# Fitting a minibinder to Klebsiella glucokinase regulatory protein

A tyrosine marks one edge of this site on Klebsiella glucokinase regulatory protein, offering a ring to lean against and a hydroxyl for hydrogen bonding. Beside it lie acidic residues and a long hydrophobic surface. All structures and binding effects described here come from computation, not measurement.

Target: MSSSLTASMQARRHPETTHIDRLATADMLAMLHQDDKQISEAVGACLPDIARLIDIATATISRGGRLVIIGAGASGRTAIEAVSDYSPEGKHALVGLIAGGQTAAMAERETAANNYDLGAFELQSLDFSNRDMLLALTVSGKTPWVWGAMRHAWSLGAPIAVITSSRPARRRSWRISLLLRRPGRRRWRG

Starting 64-residue binder: MYEYYRSVFRLRLRRLRRRIRRARRRGGLSRYDRNRIELIAFFIGFLERLVYLFDFGPNAGADD

Predicted starting complex, target first:
Amino acid sequence: MSSSLTASMQARRHPETTHIDRLATADMLAMLHQDDKQISEAVGACLPDIARLIDIATATISRGGRLVIIGAGASGRTAIEAVSDYSPEGKHALVGLIAGGQTAAMAERETAANNYDLGAFELQSLDFSNRDMLLALTVSGKTPWVWGAMRHAWSLGAPIAVITSSRPARRRSWRISLLLRRPGRRRWRG
Amino acid sequence: MYEYYRSVFRLRLRRLRRRIRRARRRGGLSRYDRNRIELIAFFIGFLERLVYLFDFGPNAGADD
Repeated sequence: MSSSLTASMQARRHPETTHIDRLATADMLAMLHQDDKQISEAVGACLPDIARLIDIATATISRGGRLVIIGAGASGRTAIEAVSDYSPEGKHALVGLIAGGQTAAMAERETAANNYDLGAFELQSLDFSNRDMLLALTVSGKTPWVWGAMRHAWSLGAPIAVITSSRPARRRSWRISLLLRRPGRRRWRG
Repeated sequence: MYEYYRSVFRLRLRRLRRRIRRARRRGGLSRYDRNRIELIAFFIGFLERLVYLFDFGPNAGADD
């Protein structure tokens, strides 16, 4: 079964090769384990906000509306892929929208991210209405396209949830905010 | 990176949908509760993707 146990043991005991390999592997596994724990903690810290978001989205979907998840760049790609993986044939309830559209070239998508008016226009093109709910993803919280879409949703009285970083990205700090329109309020700071 | 998230997300959805079918057989879930449970499954997986996006994506000051 084994070839040469002595030669194999000597090769494993070579300090530079075996020690370095073993330390790197153990360090890699520890890092992956710590990442899993931090992800769980980050989600756990947001559970009350997540619950409110889910309740509003459930009411929206149950009355025939849609949850429209939007973003630019990586955030938009994340939205589209998550919706696609949820139901490959899925339609009706969840819609992903990326700035500039799914077929746009990368340079056009970067330009679209900075286009405030395009955000409203592309949301309008989905026939978005006050029966729907908007979930906006913006790491910086300052993406002009996202603000344009949110202003449009706000003008219609639709519920809006925003997920953004509350601190620089190198910290595990992010926030879910719910923006629910009050009767008679029509101004939105954009 | 996306392949990992897709695999984990799909596994969670399959397990949850199996649980939903079992609960439906026992006493029938309302449409509202079915929607709620499906959204819980969606959001848990989705938010884990977002933690990776926010923590491992481009610089914090860069827009998406």

That tyrosine is target Y86. The binder's helix 1 runs past it and target D85, helix 2 covers the hydrophobic surface, and a terminal loop reaches target V139. All mutations are in the binder.

## Trial 1: R17->K

R17->K is expected to leave binding about unchanged and is not kept. The helix 1 arginine hydrogen bonds to the backbone of target Y86, while lysine finds no lasting partner. The binder also shifts and loses helix 1 salt bridges to target D85, so the contacts don't explain the tie.

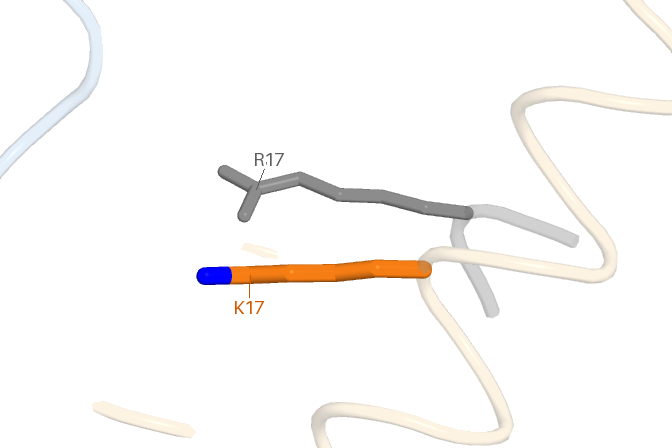
R17->K, with the old binder overlaid on the new pose, the old side chain gray and the new orange; target residues, blue in other close-ups, are too distant to appear. These views use one predicted model apiece and draw its polar contacts as dashes; the text goes by what most predictions agree on, which may be fewer bonds.

## Trial 2: D64->E

D64->E makes predicted binding little different, so aspartate stays. The longer side chain at the loop's end gives up a hydrogen bond to the backbone of target V139, suggesting that this bond contributes little.

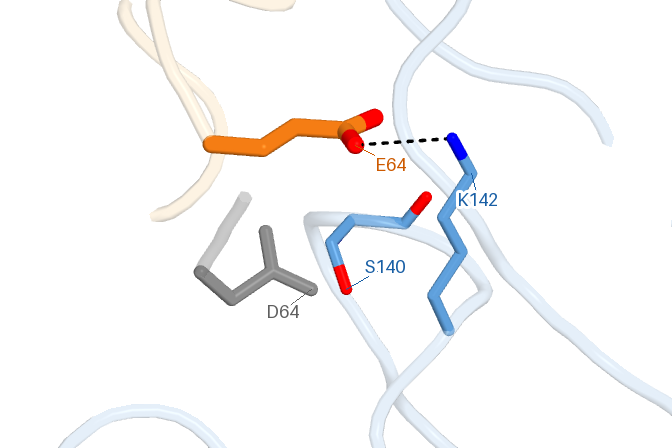
D64->E near target S140 and K142, with the old binder overlaid on the new pose.

## Trial 3: E38->L

For E38->L, the computed verdict is favorable, and the mutation is carried forward. On helix 2, a hydrogen bond to target Y86 gives way to nonpolar contact with the same residue. Leucine probably suits the ring better because it covers it without pulling a charge out of water.

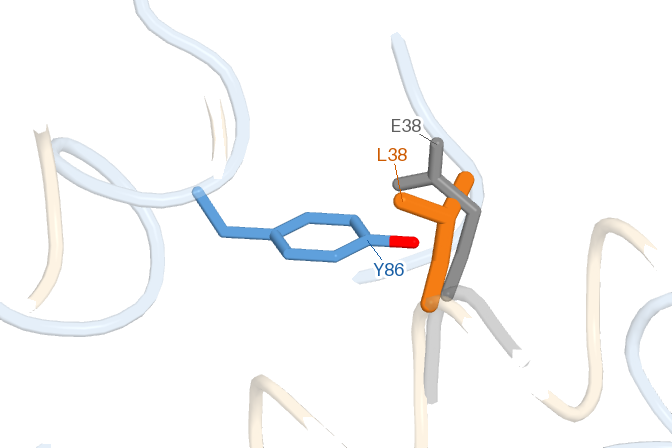
E38->L beside target Y86.

## Trial 4: R36->K

Predicted binding by the R36->K variant resembles that of the best design so far, which keeps its arginine. Both helix 2 side chains rest on target T58, and lysine adds a salt bridge to target D55. Competition from water may leave that pair with little net value.

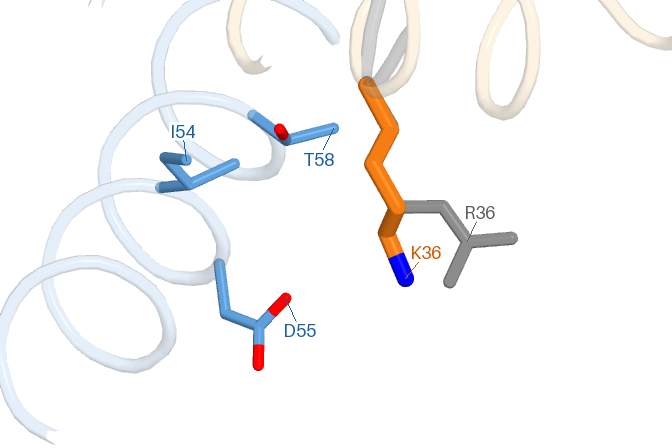
R36->K with target I54, D55 and T58.

## Trial 5: R6->K and N35->L

Together, R6->K and N35->L are expected to weaken the complex, and both are dropped. On helix 1, lysine only grazes target E81 and D85, losing arginine's salt bridge to the latter. On helix 2, leucine trades a hydrogen bond with target S62 for packing against target T58 and I61. The combined polar losses may matter, but neither mutation can be blamed alone.

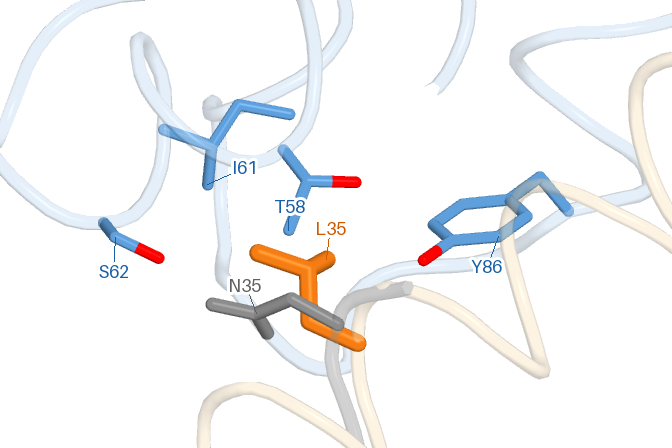
N35->L among target T58, I61, S62 and Y86.

## Trial 6: R36->Q and L50->Q

R36->Q with L50->Q makes no clear difference to modelled binding, and neither is retained. Both sit on helix 2. Binder Q36 largely lets go of target T58, while binder Q50 hydrogen bonds to target T78, where leucine simply packs. The threonine hydroxyl may be what makes a polar neighbor tolerable.

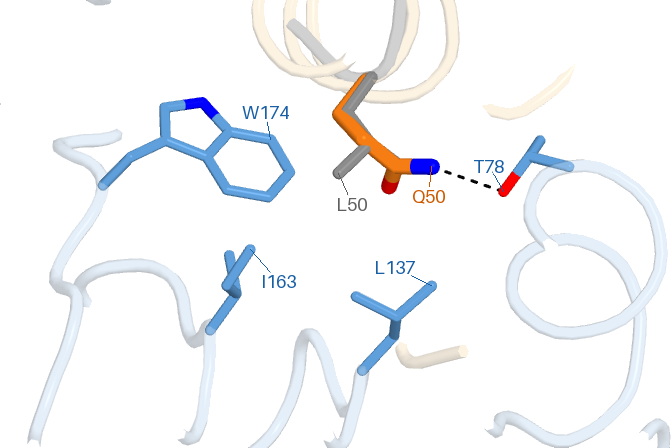
L50->Q with target T78, L137, I163 and W174.

## Trial 7: R49->M

Looking at R49->M, the predicted verdict is favorable, so it joins E38->L. The helix 2 arginine lies against target T78 and A82 and pairs with target D85. Methionine only brushes the first two, while binder R6 gains a salt bridge to target E81 and binder F9 reaches target A82. Removing a bulky charge may let these neighbors settle in better.

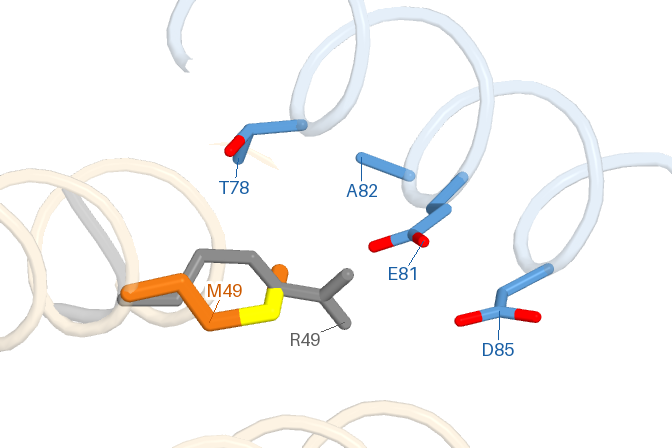
R49->M near target T78, E81, A82 and D85.

## Trial 8: V8->I

With V8->I, computed binding stays close to that of the best design so far, and valine remains. Neither side chain at this helix 1 position holds a target contact, so the extra carbon presumably has nothing to work with.

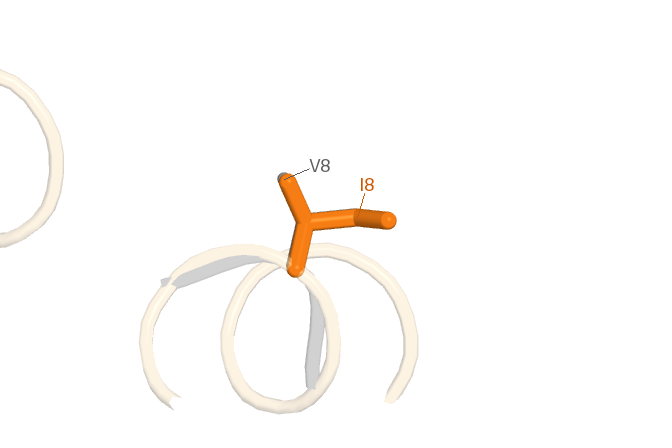
V8->I, with no target residue near enough to draw.

## Trial 9: I40->V

I40->V is expected to leave the complex much as it is and is not adopted. Both branched side chains reach target I54 from helix 2, so the smaller one seems sufficient.

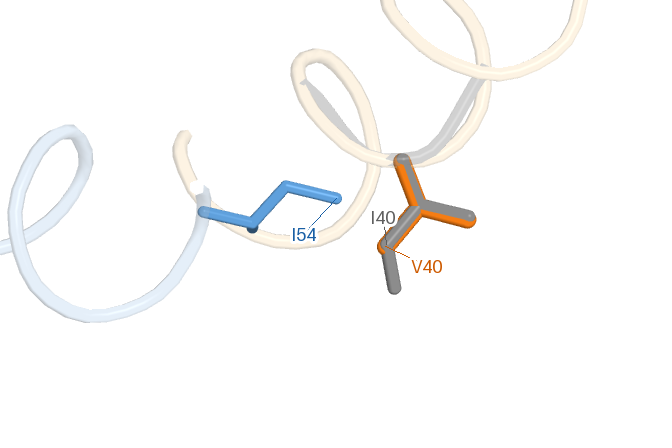
I40->V beside target I54.

## Trial 10: Y2->E and F56->A

Y2->E with F56->A makes predicted binding weaker, and the pair is discarded. Helix 1 loses the tyrosine's hydrogen bond to target E81 and gains a charge that could repel that residue. On helix 2, alanine cannot replace the ring that covers target D35, Q38 and I39. Either change could account for the decline.

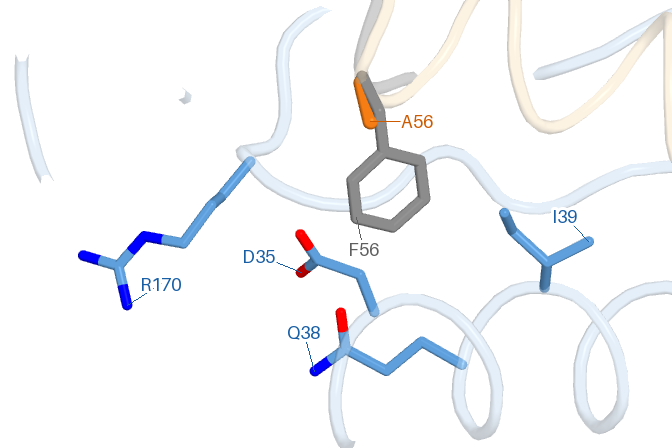
F56->A with target D35, Q38, I39 and R170.

## Trial 11: L16->A and D63->E

For L16->A plus D63->E, the modelled verdict is favorable, and both go forward. Position 16 on helix 1 has no stable target contact before or after. In the loop, glutamate preserves the packing and backbone hydrogen bond with target S140 and adds a salt bridge to target R167. Its longer reach may help, but an indirect effect of the alanine is also possible.

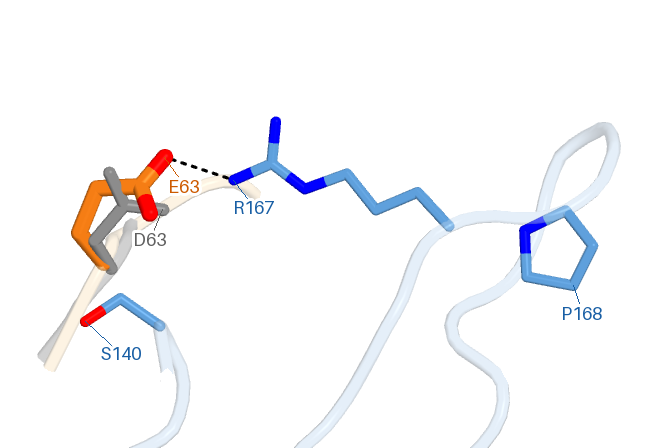
D63->E near target S140, R167 and P168.

## Trial 12: R6->A

The R6->A variant roughly matches the best design so far in predicted binding, and arginine stays. Alanine removes this helix 1 position's salt bridges to target E81 and D85. Those pairs look convincing but appear dispensable in this background.

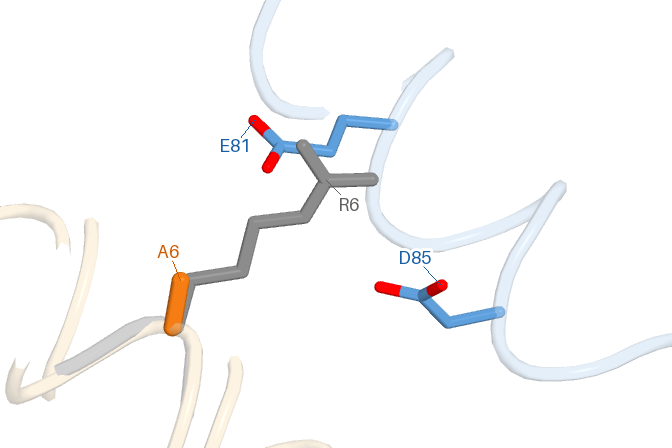
R6->A with target E81 and D85.

## Trial 13: E63->V

E63->V is expected to leave binding about level, so glutamate is retained. Valine still sits against target S140 but loses the loop's backbone hydrogen bond there and the salt bridge to target R167. That cautions against crediting the bridge alone for trial 11.

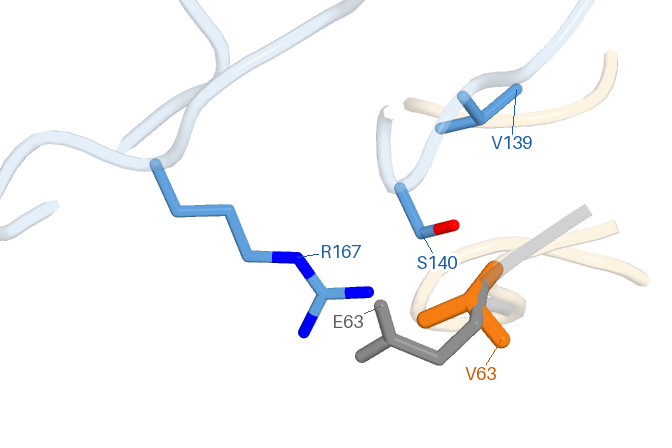
E63->V beside target V139, S140 and R167.

## Trial 14: L13->I and G61->N

L13->I with G61->N makes little difference to computed binding, and neither is kept. On helix 1, isoleucine holds on to target Y86 but loses target D85. In the loop, asparagine hydrogen bonds to target R167, as glycine does through its backbone. Both positions seem to do much the same job as before.

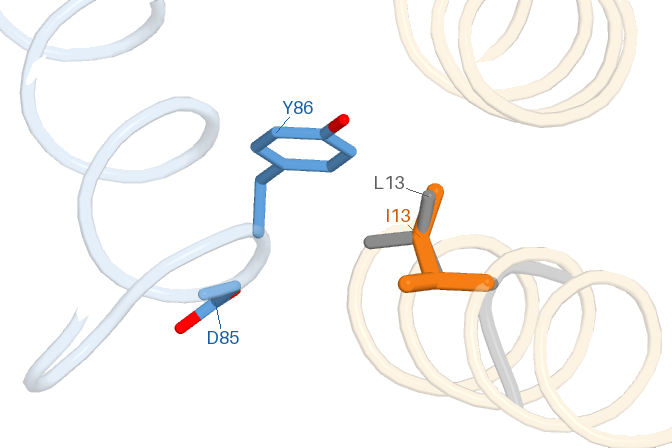
L13->I next to target D85 and Y86.

## Trial 15: R31->N and N35->M

Looking at R31->N with N35->M, the predicted verdict is neutral, and the design stays as it is. On helix 2, position 31 loses a glancing contact with target S62. Methionine exchanges the hydrogen bond to that serine for packing on target T58 and I61. Leucine makes the same exchange in trial 5, so losing this bond is unlikely to explain that decline by itself.

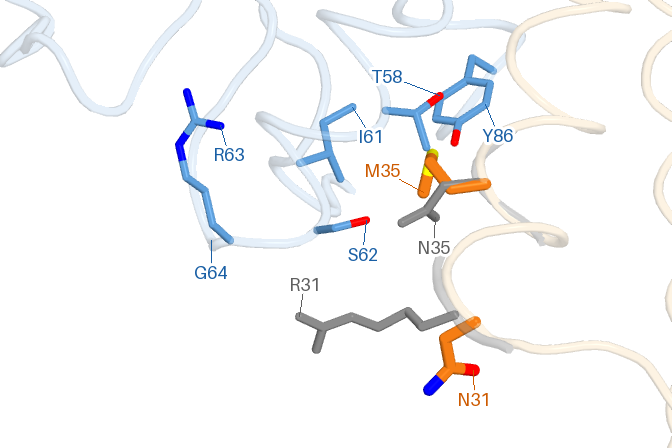
N35->M and R31->N with target T58, I61, S62, R63, G64 and Y86.

## Trial 16: F9->Y

Modelled binding by the F9->Y variant resembles that of the best design so far, so phenylalanine stays. The helix 1 ring still covers target A82 and D85, and its new hydroxyl bonds to the backbone of target A82. That bond may only repay the cost of taking the hydroxyl out of water.

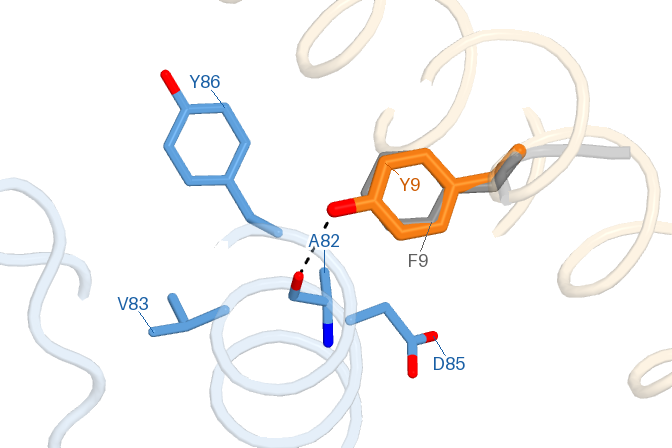
F9->Y among target A82, V83, D85 and Y86.

## Trial 17: R31->A

R31->A is expected to leave the complex essentially unchanged and is not carried forward. The helix 2 arginine only skims target S62, and alanine has no lasting contact. As in trial 15, this position looks peripheral.

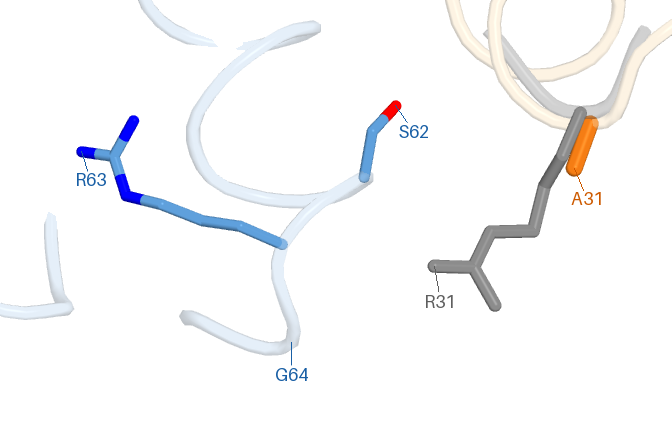
R31->A near target S62, R63 and G64.

## Trial 18: Y32->L

Y32->L makes no appreciable difference to predicted binding, and tyrosine remains. Its ring on helix 2 spans target T58 and A59, whereas leucine reaches only the threonine. A medium-sized nonpolar side chain appears adequate here.

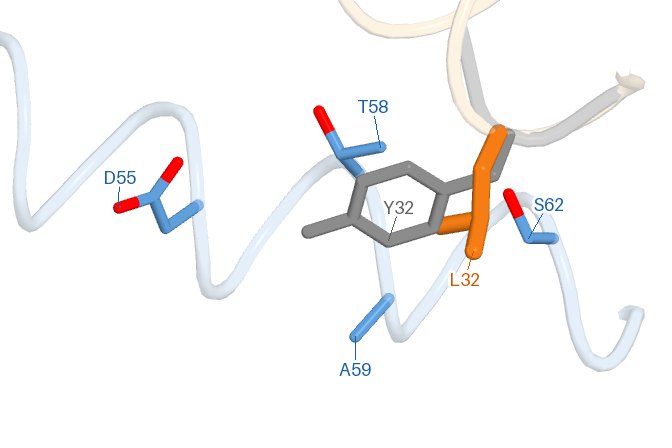
Y32->L with target D55, T58, A59 and S62.

## What this target wants from a binder

The best design overall comes from trial 11 and carries L16->A, E38->L, R49->M and D63->E. It is predicted to bind far better than the start, and its interface is modelled with confidence.

Final sequence: MYEYYRSVFRLRLRRARRRIRRARRRGGLSRYDRNRILLIAFFIGFLEMLVYLFDFGPNAGAED

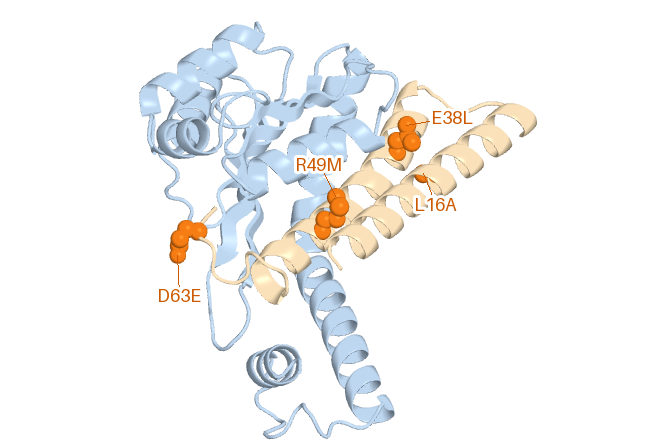
The whole final complex, with the target pale blue, the binder pale orange and side chains that differ from the start as orange spheres.

The predictions favor a hydrophobic face on helix 2. Binder L39 meets target I61, binder F42 meets target I69 and Y86, binder F43 meets target L53 and L135, and binder F46 meets target A79 and L137. Further along, binder V51 rests on target I39 and W174. These positions are never varied, so their importance is inferred from the structure.

The clearest predicted gains come from replacing charges beside that core with nonpolar side chains: leucine at binder position 38, against target Y86, and methionine at 49, near target T78. Alanine at 16 and glutamate at 63 are favored as a pair. Around the core, binder R10 pairs with target D85, binder D55 pairs with target R172, and the loop hydrogen bonds to target S140 and R167.

Binder positions 8, 31, 32, 36 and 40 tolerate the substitutions tried, and an extra salt bridge or hydrogen bond does not reliably improve predicted binding. The combinations to avoid are Y2->E with F56->A and R6->K with N35->L. In particular, the predictions favor keeping the aromatic rings at binder positions 2 and 56, although their separate contributions remain unresolved.